# Editing an antibody Fv against a rubredoxin-like protein

Our target is the rubredoxin-like domain-containing protein from the Terrabacteria group.

Target sequence: MTIITCKKCGMKYAYEIWGTVYPGGKDRESAVCPYCGEVGFSKMTSQNISSYKLDKDGKPIRDHF

Starting Fv, numbered sequentially along each chain: VH: QVQLVQSGAEVKKPGSSVKVSCKASGGSSRGHIISWVRQAPGQGLEWMGWIRPSSGATNYAQKFQGRVIITADESSNTAYMELNSLKSEDTAVYYCAKIYVTTTDDEELVSDEEALIWGQGTMVTVSS VL: DIVLTQTPLSLPVSLGDQASISCRSSQSLLYGNSKSALHWYLQKPGQSPKLLIYKVSHRASGVPDRFSGSGSGTDFTLKISRVEAEDLGVYFCSQETPRPEETFGAGTKLELK

Modelled complex:
Amino acid sequence: MTIITCKKCGMKYAYEIWGTVYPGGKDRESAVCPYCGEVGFSKMTSQNISSYKLDKDGKPIRDHF
Amino acid sequence: QVQLVQSGAEVKKPGSSVKVSCKASGGSSRGHIISWVRQAPGQGLEWMGWIRPSSGATNYAQKFQGRVIITADESSNTAYMELNSLKSEDTAVYYCAKIYVTTTDDEELVSDEEALIWGQGTMVTVSS
Amino acid sequence: DIVLTQTPLSLPVSLGDQASISCRSSQSLLYGNSKSALHWYLQKPGQSPKLLIYKVSHRASGVPDRFSGSGSGTDFTLKISRVEAEDLGVYFCSQETPRPEETFGAGTKLELK
Repeated sequence: MTIITCKKCGMKYAYEIWGTVYPGGKDRESAVCPYCGEVGFSKMTSQNISSYKLDKDGKPIRDHF
Repeated sequence: QVQLVQSGAEVKKPGSSVKVSCKASGGSSRGHIISWVRQAPGQGLEWMGWIRPSSGATNYAQKFQGRVIITADESSNTAYMELNSLKSEDTAVYYCAKIYVTTTDDEELVSDEEALIWGQGTMVTVSS
Repeated sequence: DIVLTQTPLSLPVSLGDQASISCRSSQSLLYGNSKSALHWYLQKPGQSPKLLIYKVSHRASGVPDRFSGSGSGTDFTLKISRVEAEDLGVYFCSQETPRPEETFGAGTKLELK
């Protein structure tokens, strides 16, 4: 997990790159601020990029864990 | 060119165990796992678990937790899947697959021919 | 756990037909605003599965453009614009989670009428 500060709204959030590397073309995937939608990171990848809000302890809030 | 070669077919009795091997030739990247999937005759695919050989880390599907043991021997480039307490419903073809799951720039070092490789499958028949 | 439901289970076709296969997820396949990690495989008799489509709509390397994928959330579709003999076999959808964990649909057999 990478912690980033949104350049538009100033909120901190986490992002991760995950999933299988696939044999095929890469697309630009982005970490978007979960509060305002501003792009904070982007990369050409066959993987996935997900962004998460942080809880009061600074830990990512993830739906499936 | 990377290939995964699995051990041969096995016939087992209920209550016994089976250990299937999966040997990789070529290609070594820090970002890979060996995933195990099975397919009962005439049925779909069922994920069993994976191992990251570089660290020994594993993750097992809940259905197989406590019955499956996945190991790897880096020196021989071989992964193993052991399934214990076999039942007739464990009759299936067992596949290994080499998959890259990385959080670094290692993706750029993985060619399309190496990114996703399946073994040929191993038939395990459980009958009394 | 996430369940993938494929329909139909059997799809009889003539060569040259368009084919359409559905995959429905029991839960949304969105993780923190990411695209869905929903994939399609083809398995021919006696062979290992072969990746066709990854992340809903991306063709894997070497896959012809007659294969296309679409969908969002819980509903996903694989289309073949003109079925060829080499396309016959069983099609599976699959999904992966960030842990990673995988599940597969039961399969759709594409076969000649």

Nothing here is measured at the bench: every structure and every change in binding is a computed prediction.

## VH aspartate 112 to isoleucine, VL tyrosine 54 to glutamate

Our template, the best design so far, begins as the starting Fv. Its residues carry VH or VL; unlabelled residues are the target's. VH Asp112 rests on Pro23, while VL Tyr54 touches Tyr22, Gly24 and Ser46 and hydrogen-bonds to the Gly25 backbone.

This candidate's affinity probably sinks below the template's. No reliable complex is predicted, so we can only suspect that glutamate replaces the aromatic ring poorly.

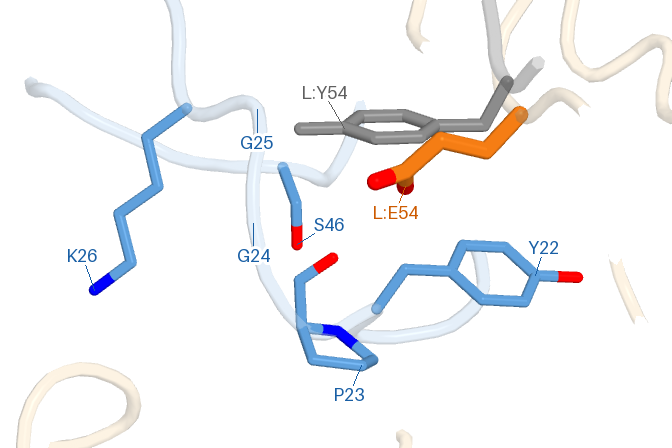
VL tyrosine 54 to glutamate near Tyr22, Gly25 and Ser46, with the old side chain gray, the new one orange and the target blue. These views use one predicted model apiece and draw its polar contacts as dashes; the text follows the consensus of the predictions, so the two can differ.

## VL glycine 32 to leucine, VL proline 98 to leucine

VL Gly32 pairs backbone to backbone with Ser51, and VL Pro98 lies against Trp18 and Phe65.

The predicted call is reduced binding. VL Leu32 only grazes the target, VL Leu98 keeps just Trp18, and salt bridges to Lys43 and Glu29 disappear. Replacing glycine and proline may reshape both loops.

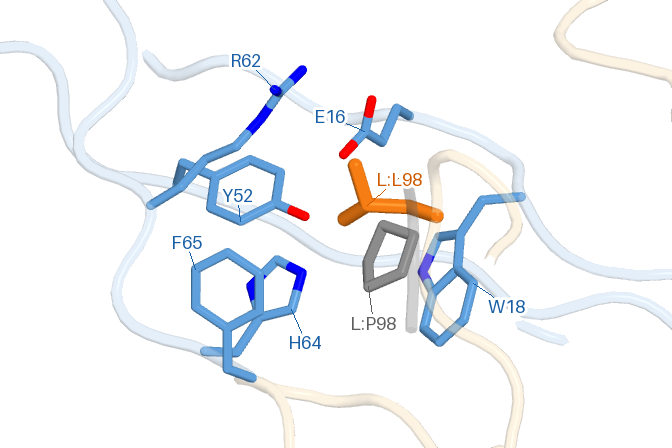
VL proline 98 to leucine, with Trp18 and Phe65.

## VH aspartate 105 to glycine, VL tyrosine 31 to arginine

VH Asp105 forms a salt bridge with Lys43. VL Tyr31 touches Trp18 and His64, and its backbone bonds to Ser50.

The pair is modelled as binding-neutral. The bridge goes, and VL Arg31 lies against Trp18 and Phe65. Either the old contacts matter little or the new packing compensates.

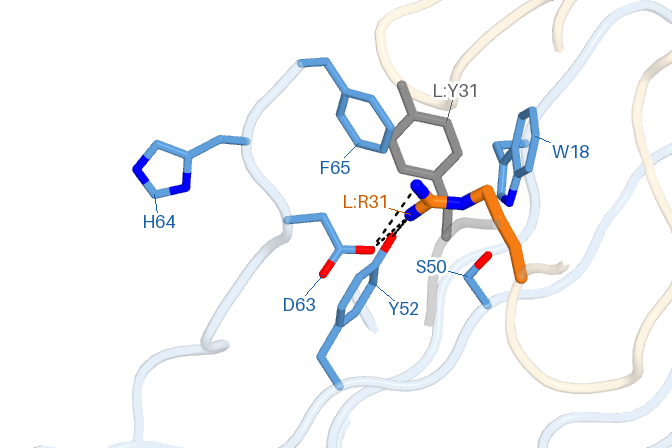
VL tyrosine 31 to arginine, with Trp18, His64 and Phe65.

## VH tyrosine 100 to serine and threonine 103 to isoleucine, VL tyrosine 54 to glutamate and arginine 99 to asparagine

VH Tyr100 holds Val21 through backbone pairing and packing, and VH Thr103 brushes Ile17. VL Tyr54 covers Tyr22, Gly24 and Ser46, while VL Arg99 meets Phe65.

Computed binding deteriorates sharply, leaving no trustworthy structure to inspect. Removing both aromatic rings is a plausible cause, but we cannot separate the four edits.

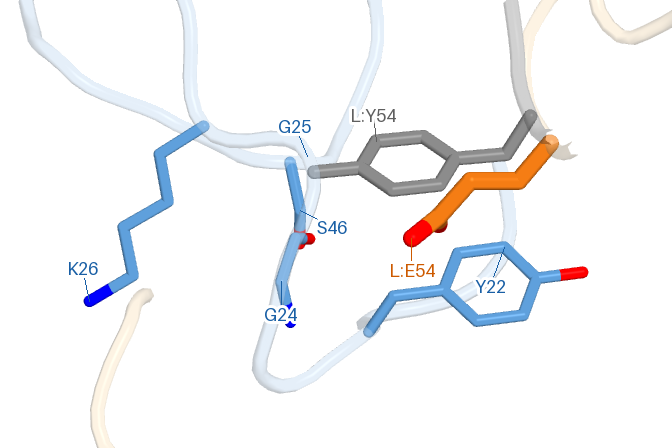
VL tyrosine 54 to glutamate, with Tyr22, Gly24 and Ser46.

## VH threonine 102 to tyrosine, VL arginine 99 to glutamine

VH Thr102 hydrogen-bonds to Gln47 through its backbone, and VL Arg99 leans on Phe65.

Predicted affinity stays about level with the template. VH Tyr102 keeps the bond and adds packing on Val21, but VL Gln99 lets go, and VH Glu107 loses its packing. Gains and losses may cancel.

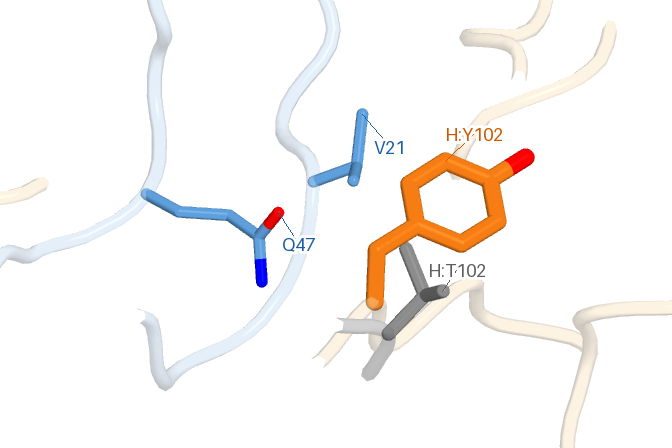
VH threonine 102 to tyrosine, beside Val21 and Gln47.

## VH isoleucine 99 to alanine, aspartate 112 to glutamate and leucine 116 to phenylalanine, VL glycine 32 to serine

VH Ile99 touches Thr20. VH Asp112 rests on Pro23, which VH Leu116 scarcely reaches, and VL Gly32 pairs with the Ser51 backbone.

The prediction is enhanced binding, and this becomes our template. VH Phe116 now meets Tyr22, VH Glu112 stays on Pro23, and VH Ala99 largely releases Thr20. VL Ser32 and VL Ser34 hydrogen-bond to Glu29, which loses its bridge to VL Lys35. Aromatic packing and a new hydroxyl could both help, though neither is tested alone.

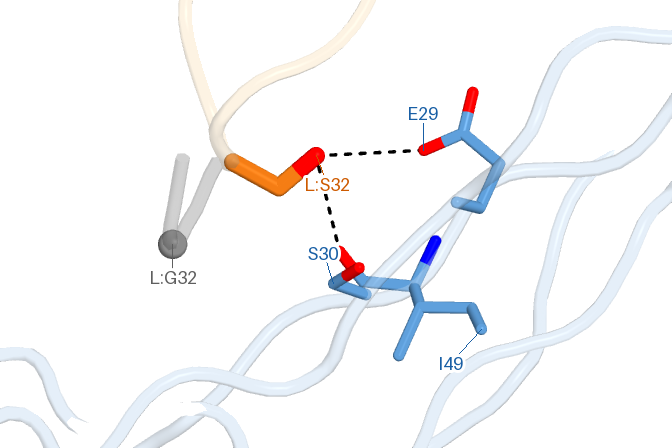
VL glycine 32 to serine near Glu29, Ser30 and Ile49, with the old binder laid onto the new pose.

## VH threonine 102 to alanine, VL serine 32 to proline

In this template, the VH Thr102 backbone bonds to Gln47, and VL Ser32 bonds to Glu29.

These edits are a predicted loss for binding. VH Ala102 preserves its backbone bond, while VL Pro32 merely skims Ile49 through Ser51. Proline cannot donate a hydrogen bond and restricts the backbone, which may outweigh contacts gained nearby.

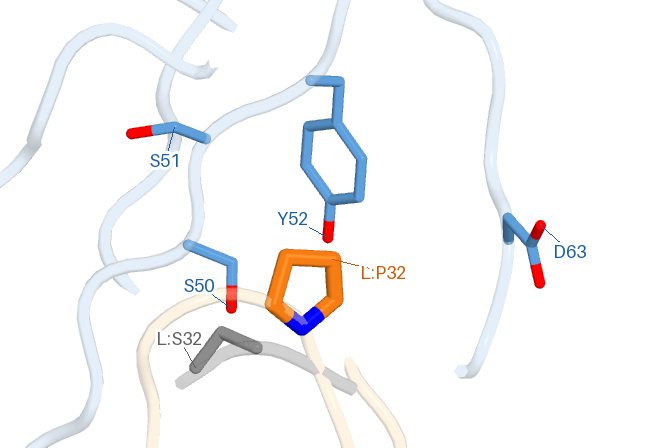
VL serine 32 to proline near Ser50 and Ser51, with the old binder overlaid on the new pose.

## VH threonine 102 to glutamine, VL threonine 97 to phenylalanine

VH Thr102 again offers its backbone to Gln47, and VL Thr97 sits against Phe65.

Modelled binding falls far below the template's, and the complex is too uncertain to read. Since VH 102 has already accommodated tyrosine, crowding at VL 97 is a reasonable but unproven suspect.

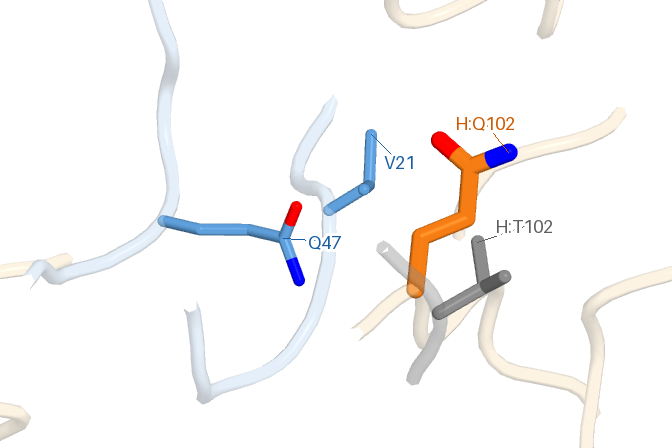
VH threonine 102 to glutamine, beside Val21 and Gln47.

## VL serine 34 to glycine, VL arginine 99 to lysine

VL Ser34 touches and hydrogen-bonds to Glu29, while VL Arg99 lies on Phe65.

This candidate's affinity is expected to drop. Neither new residue holds a lasting contact. VL Lys35 regains its Glu29 bridge, but VL Lys55 loses one to Asp27, and the rearrangement apparently fails to compensate.

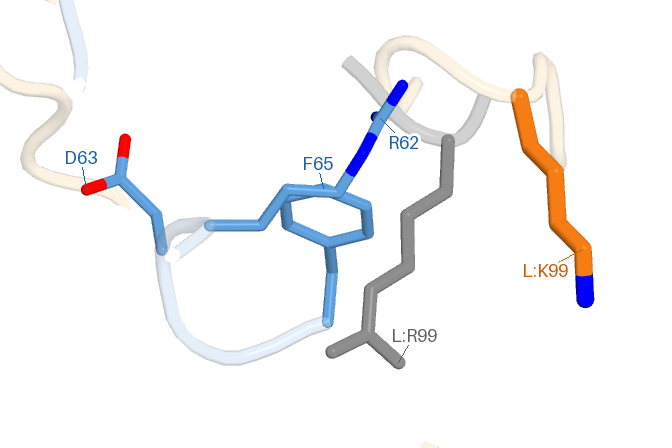
VL arginine 99 to lysine, with Arg62, Asp63 and Phe65.

## VH tyrosine 100 to phenylalanine, VH glutamate 112 to threonine

VH Tyr100 pairs with and packs against Val21, and VH Glu112 touches Pro23.

The computed verdict is weaker binding. Both replacements keep those contacts, so the local picture does not explain it. Farther away, VL Tyr31 leaves Phe65, and VL Lys35 loses contacts with Asp27 and Asn48.

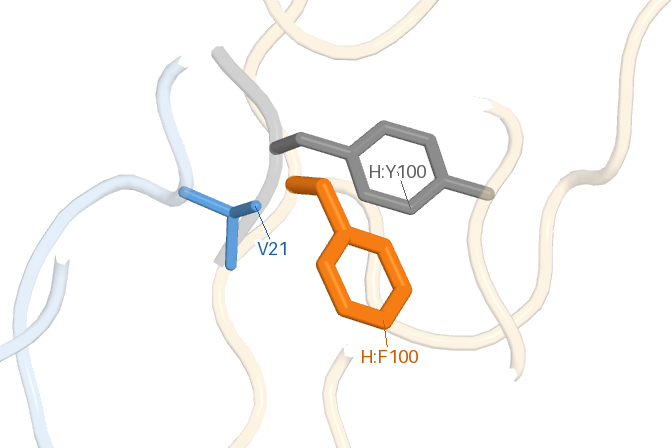
VH tyrosine 100 to phenylalanine, beside Val21.

## VH aspartate 106 to glutamate, VH glutamate 107 to glycine

VH Asp106 has no regular partner on the target, whereas VH Glu107 bridges to Lys26.

The change is predicted to be neutral, so we keep the template. Neither new residue engages the target. The bridge seems dispensable, as charge pairs often are when water competes for them.

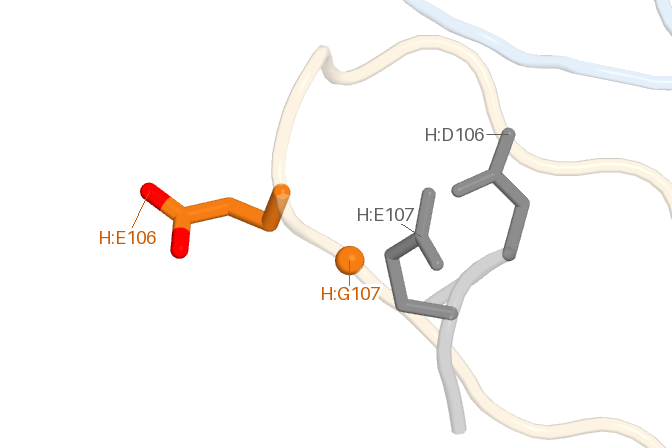
VH aspartate 106 to glutamate and glutamate 107 to glycine, with the old binder laid onto the new pose and no target residue close enough to draw.

## VH phenylalanine 116 to proline, VL lysine 35 to glutamate

VH Phe116 lies against Tyr22. VL Lys35 bridges to Asp27, and its backbone bonds to Asn48.

Predicted binding deteriorates. VH Pro116 still touches Tyr22, but VL Glu35 only brushes Asn48, and VL Lys55 also loses its Asp27 bridge. Repulsion from Asp27 and Glu29 likely contributes, though the lost ring may matter too.

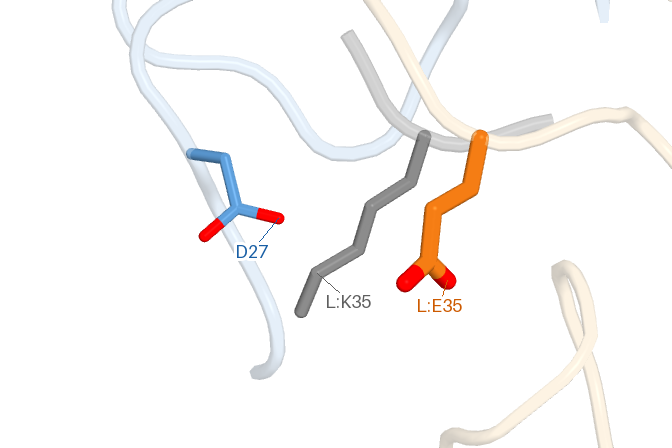
VL lysine 35 to glutamate, beside Asp27.

## VH tyrosine 100 to asparagine and leucine 109 to tryptophan, VL alanine 37 to arginine and tyrosine 54 to aspartate

VH Tyr100 holds Val21, and VH Leu109 has no stable contact. VL Ala37 touches Trp18, while VL Tyr54 meets Tyr22 and the Gly25 backbone.

Computed affinity sinks below the template's. VL Arg37 adds hydrogen bonds to Thr20, Ser46 and Asn48. However, VH Asn100 keeps only its backbone pairing, VL Asp54 loses Gly25, and VH Phe116 leaves Tyr22. The extra polar bonds apparently cannot repay the lost aromatic contacts.

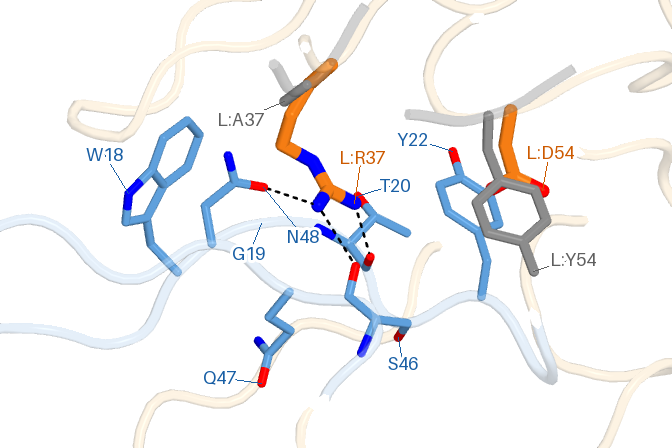
VL alanine 37 to arginine and tyrosine 54 to aspartate, with Trp18, Tyr22, Ser46 and Asn48.

## VH threonine 102 to glycine, VL proline 100 to leucine

VH Thr102 makes its backbone bond to Gln47, and VL Pro100 has no consistent partner.

The predicted call is stronger binding, and both edits enter the template. VH Gly102 keeps the bond without a side chain, VL Leu100 reaches Gly19, and VL Asn33 gains Ser30 and Val32. Leucine may fill unused space while glycine relaxes its loop; we cannot divide the credit.

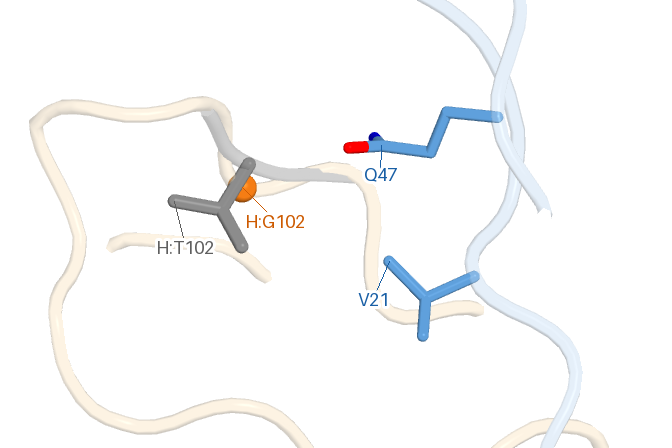
VH threonine 102 to glycine, beside Val21 and Gln47.

## VH alanine 115 to leucine, VL tyrosine 31 to asparagine

VH Ala115 touches Pro23. VL Tyr31 lies on Trp18 and His64, with a backbone bond to Ser50.

This pair is a modelled gain for binding, and we carry it forward. VH Leu115 spans Val21 and Pro23, VL Asn31 meets Phe65, VL Lys35 bridges to Glu29, and VL Ser61 pairs with the Pro23 backbone. Fuller coverage of that nonpolar patch is one plausible reason, and a resettled VL loop is another.

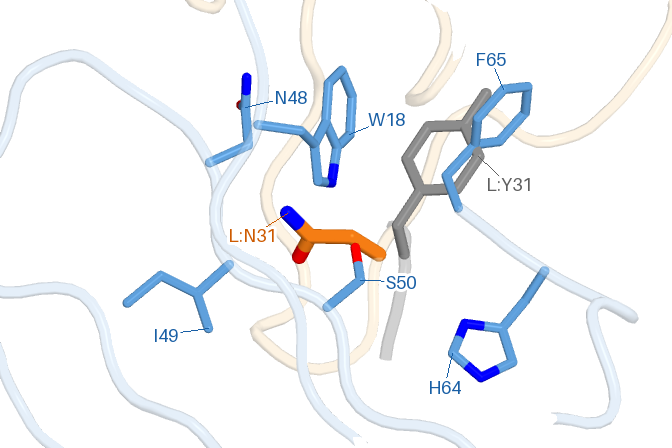
VL tyrosine 31 to asparagine, with Trp18, Ser50, His64 and Phe65.

## VL lysine 35 to tyrosine, VL lysine 55 to tyrosine

Both lysines form salt bridges with Glu29. VL Lys55 also touches Ser46 and bonds to the Gln47 backbone.

Binding deteriorates steeply in the prediction. The rings do find partners: VL Tyr35 meets Glu29 and Asn48, and VL Tyr55 meets Tyr22, Ser46 and Asn48. But both bridges are gone, suggesting that this acidic patch needs positive charge more than added packing.

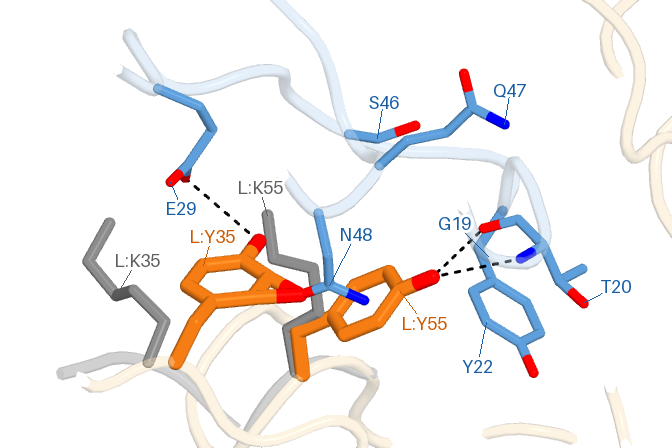
VL lysine 35 to tyrosine and lysine 55 to tyrosine, with Tyr22, Glu29, Ser46 and Asn48.

## VH leucine 109 to proline, VL leucine 30 to alanine

VH Leu109 makes no lasting contact, and VL Leu30 just grazes His64 and Phe65.

Expected affinity stays about level, and the template stands. The new residues remain peripheral, which may explain the tolerance. VH Val101 takes over the Gln47 bond from VH Gly102, and the Lys26 bridge disappears.

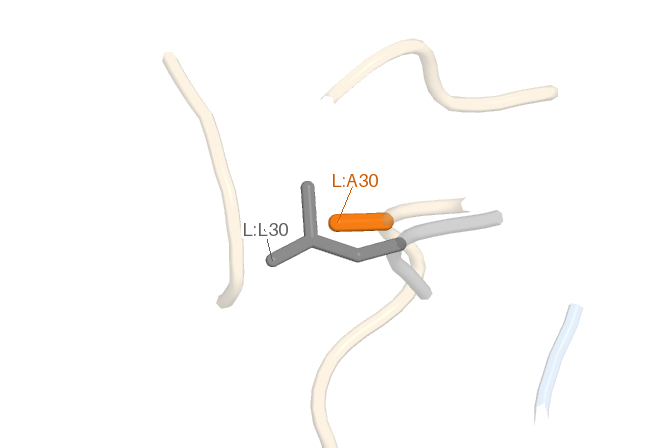
VL leucine 30 to alanine, with no target residue near enough to draw.

## The edits carried forward

The best design overall is the candidate that adds VH alanine 115 to leucine and VL tyrosine 31 to asparagine. It inherits VH Ala99, VH Gly102, VH Glu112, VH Phe116, VL Ser32 and VL Leu100. Its predicted binding is far better than the starting Fv's, and its interface is modelled with confidence.

Final sequence: VH: QVQLVQSGAEVKKPGSSVKVSCKASGGSSRGHIISWVRQAPGQGLEWMGWIRPSSGATNYAQKFQGRVIITADESSNTAYMELNSLKSEDTAVYYCAKAYVGTTDDEELVSEEELFIWGQGTMVTVSS VL: DIVLTQTPLSLPVSLGDQASISCRSSQSLLNSNSKSALHWYLQKPGQSPKLLIYKVSHRASGVPDRFSGSGSGTDFTLKISRVEAEDLGVYFCSQETPRLEETFGAGTKLELK

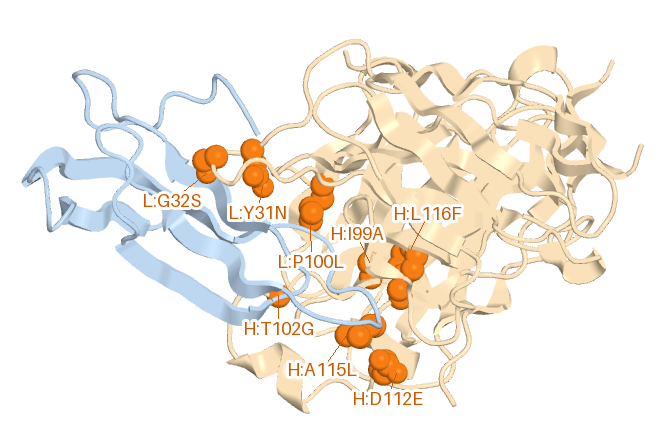
The whole final complex, with the target pale blue, the binder pale orange and side chains that differ from the start as orange spheres.

So what does this target want? Our edits all come in groups, so individual preferences remain inferences. The predictions favor nonpolar and aromatic coverage of the loop from Gly19 to Pro23: VL Leu100 on Gly19, VH Tyr100 and VH Leu115 on Val21, and VH Phe116 and VL Tyr54 on Tyr22. VL His39 and VL Glu96 hydrogen-bond to this loop too, though neither is varied. VL Thr97 and VL Pro98 cover the Trp18 and Phe65 patch.

They also favor lysines at VL 35 and VL 55 facing Asp27 and Glu29, and a small hydrogen-bonding residue at VL 32. At VH 102 the backbone makes the bond, so glycine suffices, while the salt bridges from VH 105 and VH 107 look optional.

They argue against an acid at VL 54 or VL 35, replacing both lysines, leucine or proline at VL 32, small polar residues at VH 100, and added bulk at VL 97 or VL 98. New contacts appear most useful when the aromatic packing around Tyr22 and the positive charge near Glu29 stay in place.